A minibinder against a cytosolic protein from Roseomonas

The starting design is a 70-residue minibinder that lays its third helix across the strands of its target, a cytosolic protein from Roseomonas. The target sequence may represent a single domain of that protein.

Target: MSAVRCFLDLSTAHLSDEDRALLDACAGHDTGEVLCARTPYGWFVFASEERPEISDTLWGLFQAARGQGCEYLLFDRDAPMLEDFATFEWNA

Starting design: SMYTIVTLEKEGRTFVMIVPGDLDKEKAEEEMEKIYDEVVEEFGEEILNNEPLLMVHLMAKFYIRVLKQQ

In silico complex, binder last:
Amino acid sequence: MSAVRCFLDLSTAHLSDEDRALLDACAGHDTGEVLCARTPYGWFVFASEERPEISDTLWGLFQAARGQGCEYLLFDRDAPMLEDFATFEWNA
Amino acid sequence: SMYTIVTLEKEGRTFVMIVPGDLDKEKAEEEMEKIYDEVVEEFGEEILNNEPLLMVHLMAKFYIRVLKQQ
Repeated sequence: MSAVRCFLDLSTAHLSDEDRALLDACAGHDTGEVLCARTPYGWFVFASEERPEISDTLWGLFQAARGQGCEYLLFDRDAPMLEDFATFEWNA
Repeated sequence: SMYTIVTLEKEGRTFVMIVPGDLDKEKAEEEMEKIYDEVVEEFGEEILNNEPLLMVHLMAKFYIRVLKQQ
């Protein structure tokens, strides 16, 4: 079956310091809690169906992506914020 | 709002990306082919059995080398 894969493009402002530390610790590894890769502008993250050991906020973002048919999240500093989700002032 | 369809066909799988911008489709597809080979070399062929891991690394490299270079 040919499969289309979609990324939900959203601001890194939705990630707390704890979430960012988790993603950085997982990036580049094939066995981390979260499958992700680092870019200079953020992270590409697999939004797993089963909840890993992540914050409620990050899990909510996984569910939001999946609810829109997106199996992946692109956290990008230049992307828009989602209205219904918390943001954090880590870039200031 | 221009979009470019970039397709990679490998080992009976088809990966289709719809990306913003008026990219040179042939060059983007050539670069994606190189990126695929690099990721498999880096992580070994077992990554082909872990599609989510494969995809995040493919897209991270594609984002930097193709999308951000435009």

Near the middle of the helix, binder V56 sits among target C36, A37, F44, V45, F46 and Y72. Binder M55 and M59 extend this largely nonpolar contact, while L53 and I64 reach the target's loops. Polar links lie toward either end: binder E51 and K68 form salt bridges with target R5 and D78, respectively, and binder Y63 hydrogen-bonds to target D76.

All structures here are models, and the binding effects estimated from them have not been tested by experiment. Each variant makes one or more swaps in the binder and is compared with the reference, the best design up to that point.

1. P52K replaces a proline in the third helix that rests against target F46. Predicted binding is weaker, and the starting design remains the reference. The variant cannot be placed reliably on the target, so its contacts are unknown. A compact proline ring may suit the aromatic surface better than a flexible, charged lysine.

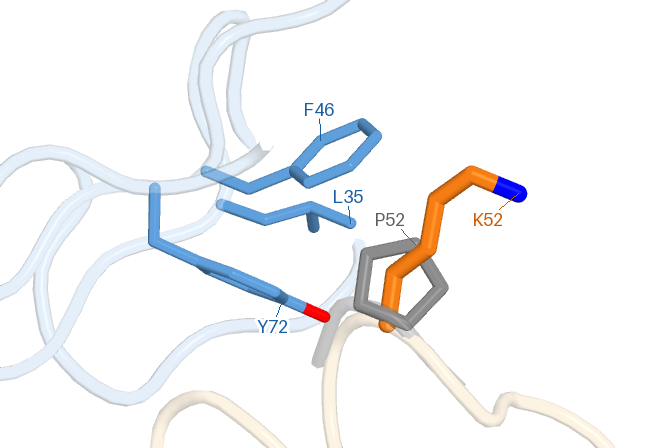
P52K near target L35, F46 and Y72, with the old side chain in gray, the new one in orange and target residues in blue. Dashes in these pictures mark polar contacts in a single prediction; the discussion ignores those that don't recur across predictions.

2. L53F exchanges a helix leucine that touches target loop residues D30 and L35. Computed binding goes up, and the variant becomes the reference. Phenylalanine keeps both partners and also reaches target G28 and H29, suggesting that its broad ring covers the loop more fully.

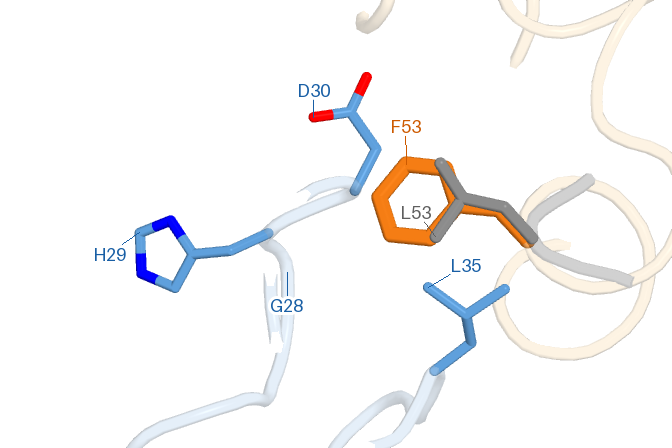
L53F beside target G28, H29, D30 and L35.

3. V16R alters the binder's second strand, where valine only grazes target A3, V4 and R5. The swap is predicted to be helpful and is carried forward. Arginine lies against target V4 and shares a backbone hydrogen bond with target R5, while binder I18 also gains contact with V4. The strands may pair more snugly, although a backbone bond does not itself require arginine.

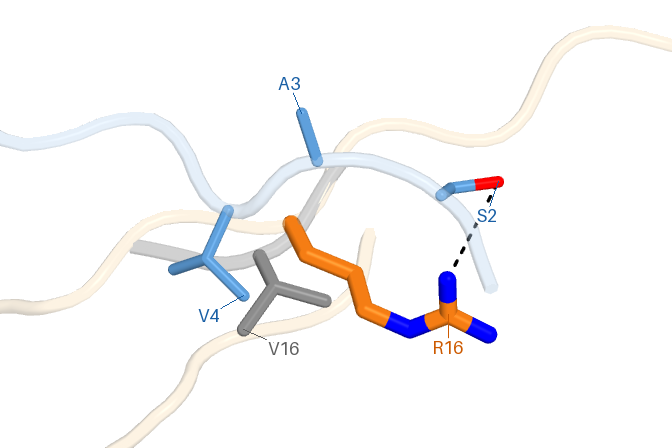
V16R alongside target S2, A3 and V4.

4. I18L moves the branch point of a second-strand side chain that contacts target V4 and C6, at a position whose backbone bonds to target R5. Predicted binding is stronger, so L18 joins F53 and R16 in the reference. Leucine retains the backbone bond and the C6 contact but gives up V4. These contacts do not explain the gain.

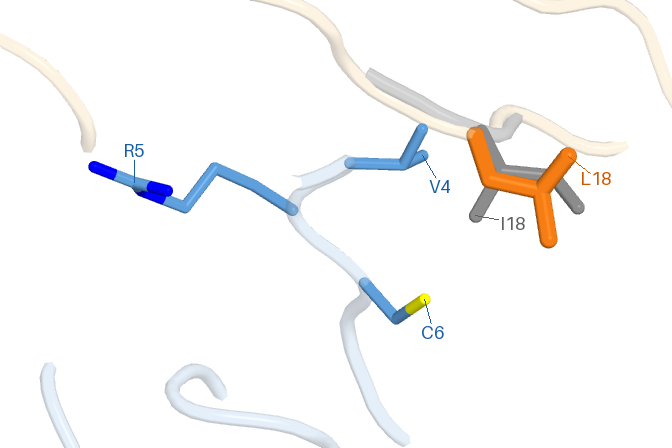
I18L with target V4, R5 and C6.

5. I5L+A60L changes two lightly engaged residues: I5, in the first strand, brushes target V4, and A60, in the helix, lies just within reach of target A37, R38, T39 and F44. Computed binding goes down sharply, and neither swap is kept. Binder L5 now meets target V4, and L60 meets A37 and T39, but binder V56 loses target V45 and F46, and binder P20 loses target F7. Bulk at position 60 may prop the helix away, though the two swaps are not separated here.

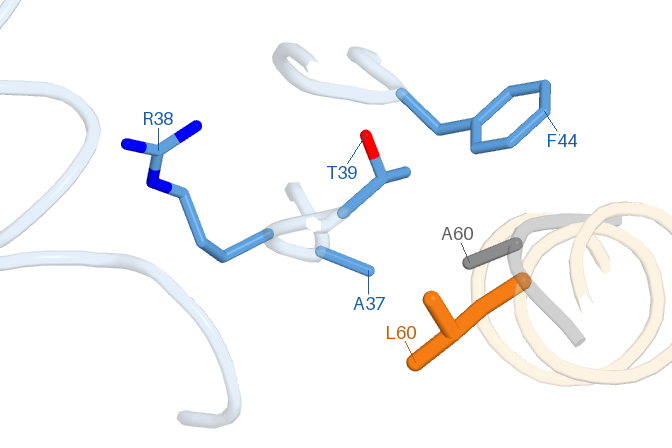
A60L facing target A37, R38, T39 and F44.

6. A60G removes the methyl group that skims target A37, R38, T39 and F44. This is predicted to be very harmful, and alanine stays. No dependable bound arrangement emerges. Glycine may destabilize the helix, whereas alanine favors helical structure while taking little room.

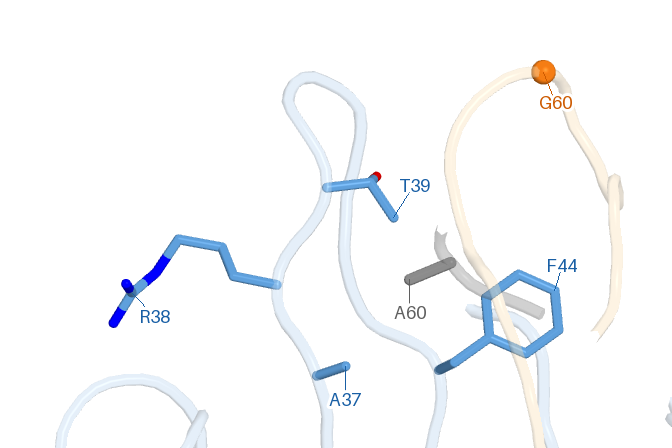
A60G, overlaid on the reference pose, near target A37, R38, T39 and F44.

7. F53E puts an acid in place of the ring that covers target G28, H29, D30 and L35. Predicted binding is weaker, leaving the reference unchanged. Glutamate touches only L35, and binder V56 loses target V45. Reduced coverage of the loop is a likely cause, perhaps compounded by repulsion from target D30.

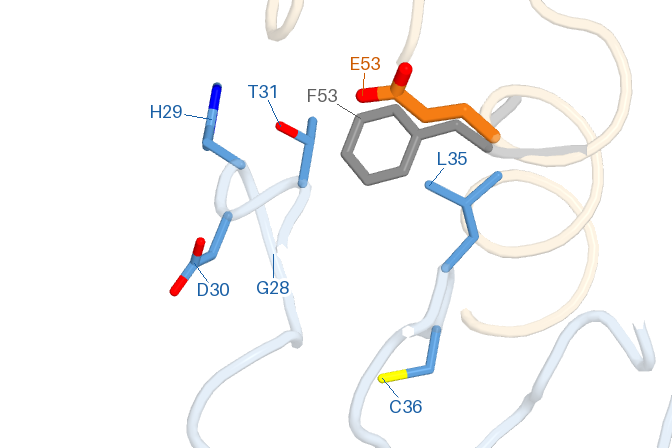
F53E beside target G28, H29, D30, T31, L35 and C36.

8. F53K+Y63M replaces both the ring on the target's G28 to L35 loop and the helix tyrosine that contacts target F44 and L74 and hydrogen-bonds to D76. Computed binding goes down steeply, and the pair is dropped. Binder K53 keeps target L35 and forms a salt bridge with D30, but leaves G28 and H29. Binder M63 meets target F7, T39 and L74 without the hydrogen bond, and binder V56 and H57 also shed contacts. The new charge pair apparently cannot offset these losses, though the share due to each swap is unknown.

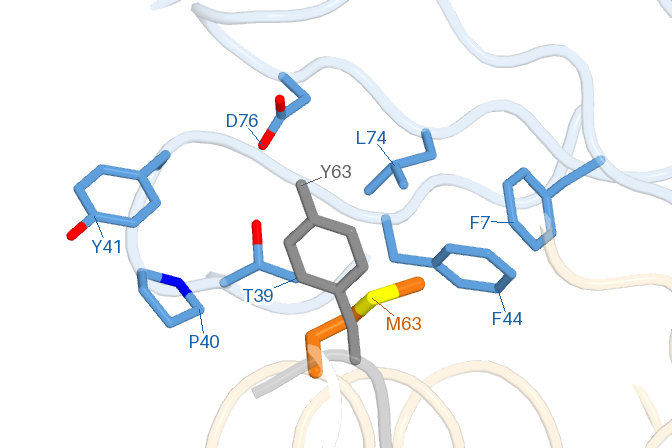
Y63M among target F7, T39, Y41, F44, L74 and D76.

9. R16Y replaces an arginine that, in the current reference, touches target V4, pairs with the backbone of target R5 and hydrogen-bonds to the backbone of target S2. The swap is predicted to be harmful and is not retained. Tyrosine preserves the V4 and R5 interactions but lacks the bond to S2, which points to the value of arginine's long, hydrogen-donating side chain.

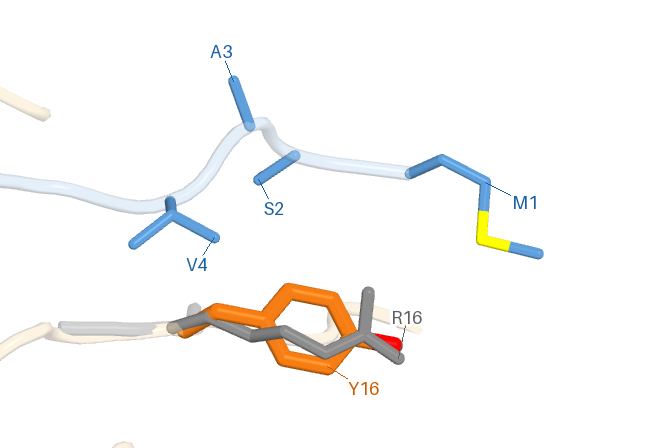
R16Y next to target M1, S2, A3 and V4.

10. F53L restores the original leucine where phenylalanine spans target G28, H29, D30 and L35. Predicted binding is weaker, so phenylalanine remains. Contact shrinks back to D30 and L35. This mirrors variant 2 and supports the inference that reaching G28 and H29 matters.

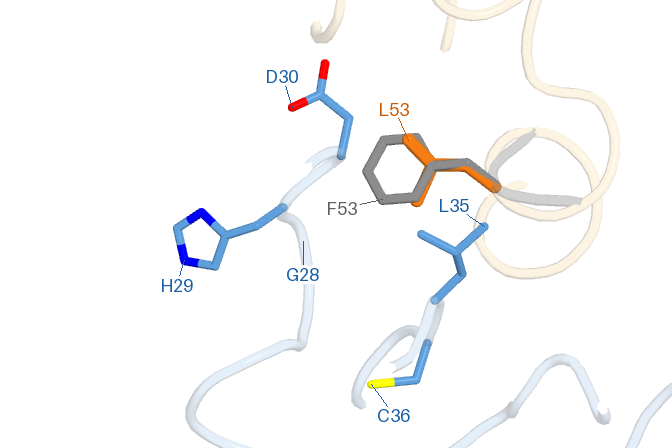
F53L against target G28, H29, D30, L35 and C36.

11. H57M changes a helix histidine that leans on target A37. Computed binding goes down, and the reference stands. Methionine makes only glancing contact with target G28 and A37. Farther along the helix, binder I64 loses target Y41, and binder K68 loses a salt bridge that it makes with target D76 in the reference. The compact histidine ring may help seat the helix.

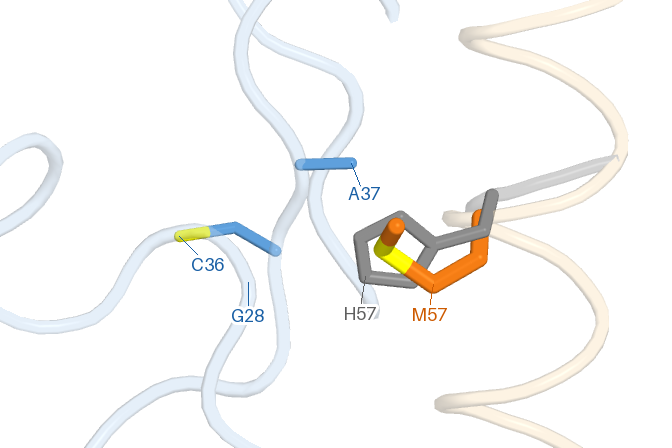
H57M near target G28, C36 and A37.

12. R16V returns valine to the strand position where arginine engages target S2, V4 and R5. The reversal is predicted to be harmful, and arginine is kept. In this model valine holds both the V4 contact and the backbone bond to R5. As with tyrosine, the missing link is the hydrogen bond to S2, making it a likelier source of arginine's advantage than strand pairing alone.

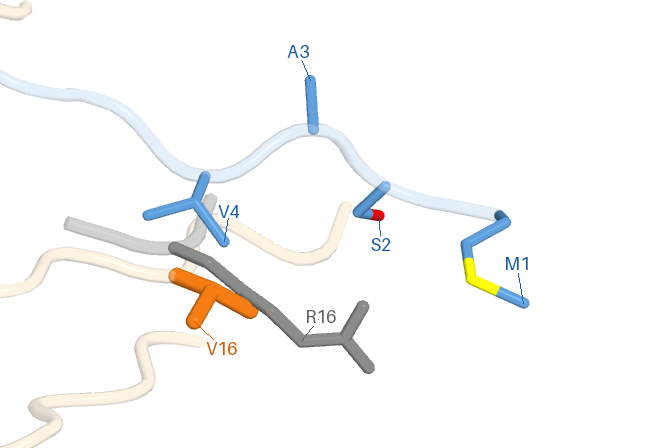
R16V alongside target M1, S2, A3 and V4.

13. V56F enlarges the side chain surrounded by target C36, A37, F44, V45, F46 and Y72. Predicted binding is much weaker, and valine stays. Phenylalanine keeps all these neighbors and adds target L35, while binder M59 picks up target R5 and Y72. However, binder F53 comes away from target G28 and H29, and binder M55 from target Y72. The ring probably overfills the site and shifts the helix, so a residue can gain contacts while the overall fit suffers.

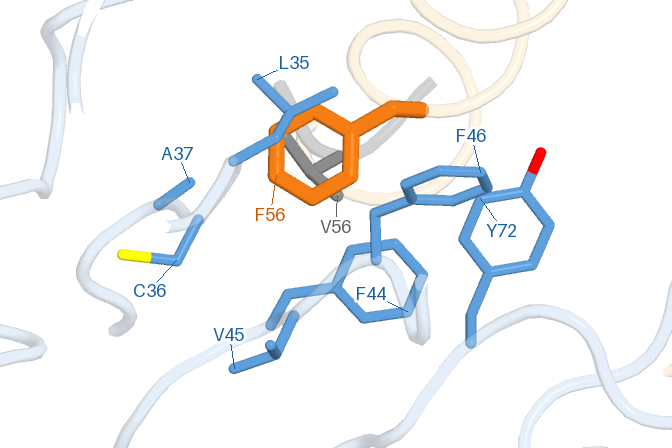
V56F amid target L35, C36, A37, F44, V45, F46 and Y72.

14. L18I+F53L restores two starting residues, replacing the leucine at target R5 and C6 and the phenylalanine at target G28, H29, D30 and L35. Computed binding goes down by a large margin, and both swaps are discarded. Binder I18 keeps its backbone bond but trades target C6 for V4, and binder L53 again falls short of G28 and H29. The loss exceeds that from F53L alone, suggesting that leucine at position 18 makes its own contribution.

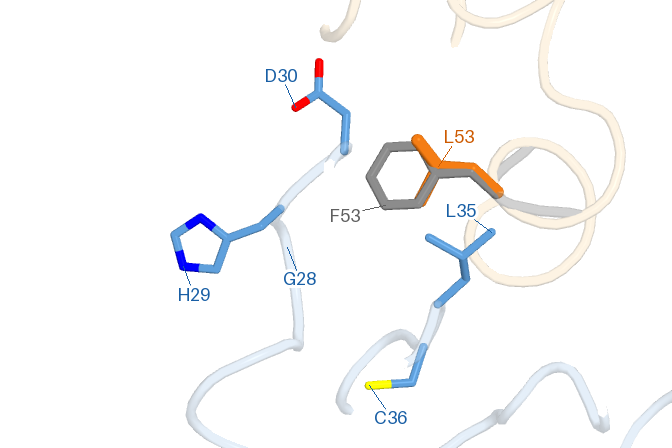
F53L, as part of L18I+F53L, with target G28, H29, D30, L35 and C36.

15. H57W substitutes a larger ring for the histidine resting on target A37. The change is predicted to be harmful, so histidine remains. Tryptophan keeps A37 and adds target G28, and the contacts alone do not account for the decline. Taken with H57M, the result suggests that histidine's size or polarity suits this spot.

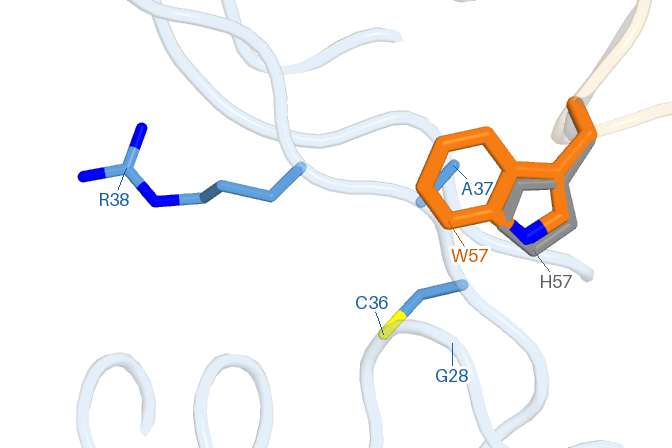
H57W beside target G28, C36, A37 and R38.

16. L18W+V56D changes the strand leucine at target R5 and C6 together with the helix valine enclosed by target C36, A37, F44, V45, F46 and Y72. Predicted binding is far weaker, and the reference is retained. The variant's placement is too uncertain to assign contacts. Burying aspartate in a nonpolar site is probably costly, but the bulky tryptophan may also contribute.

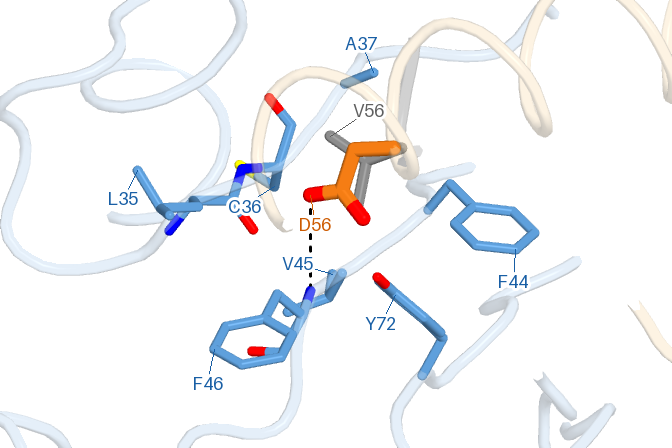
V56D among target L35, C36, A37, F44, V45, F46 and Y72.

17. Y63H+I64E alters neighboring helix residues. The tyrosine contacts target F44 and L74 and hydrogen-bonds to D76, while the isoleucine lies on target P40 and Y41. Computed binding goes up, and both swaps enter the reference. Binder H63 keeps L74 and the bond to D76, exchanging F44 for Y41, and binder E64 touches only P40. Elsewhere, binder I5 gains target V4 and binder M17 gains target R5 and C6, while binder M59 loses target F7. The pair may let the binder's strands settle closer, but neither swap can be credited alone.

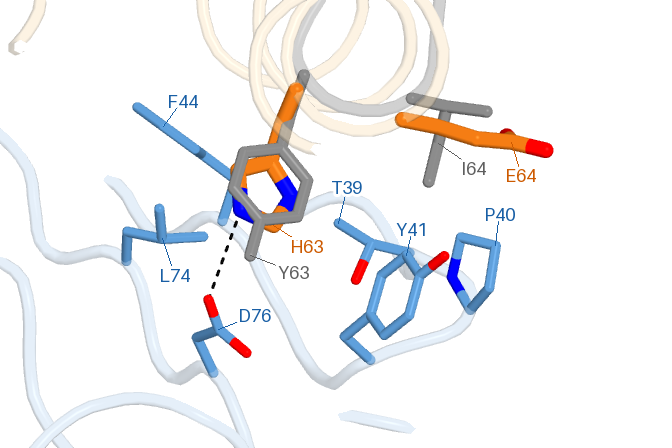
Y63H+I64E with target T39, P40, Y41, F44, L74 and D76.

The best design overall is variant 17, which carries V16R+I18L+L53F+Y63H+I64E. Its predicted binding is much stronger than that of the starting design, and its interface is modeled with confidence.

Final design: SMYTIVTLEKEGRTFRMLVPGDLDKEKAEEEMEKIYDEVVEEFGEEILNNEPFLMVHLMAKFHERVLKQQ

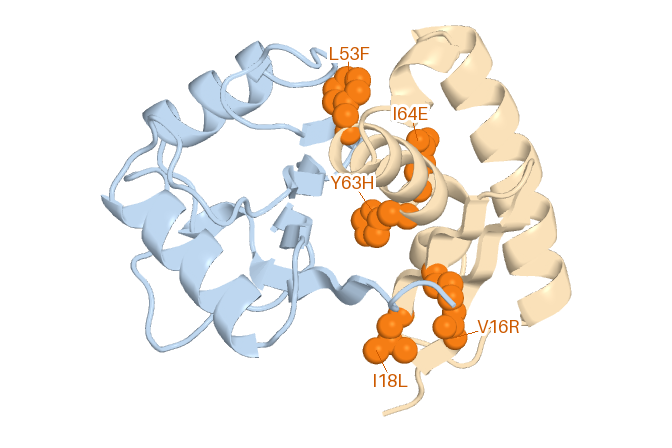
The whole final complex, with the target in pale blue, the binder in pale orange and side chains that differ from the start as orange spheres.

For this target, the predictions favor a helix lying close against the nonpolar face around target A37, F44, F46 and Y72. That fit is best served by compact binder residues: proline at 52, valine at 56, histidine at 57 and alanine at 60. Position 53 benefits from an aromatic ring that spans target G28, H29, D30 and L35. Histidine at 63, hydrogen-bonded to target D76, is favored in combination with glutamate at 64. Binder E51 and K68 supply flanking salt bridges, though neither is varied here.

The predictions also favor a binder strand paired with the backbone of target R5, with arginine at 16 to reach target S2 and leucine at 18 against target C6. They disfavor lysine at 52, leucine or glutamate at 53, a large ring at 56, methionine or tryptophan at 57, and glycine at 60. On the less direct evidence of paired swaps, they also argue against charge at 56, bulk at 60 and giving up the hydrogen bond at 63.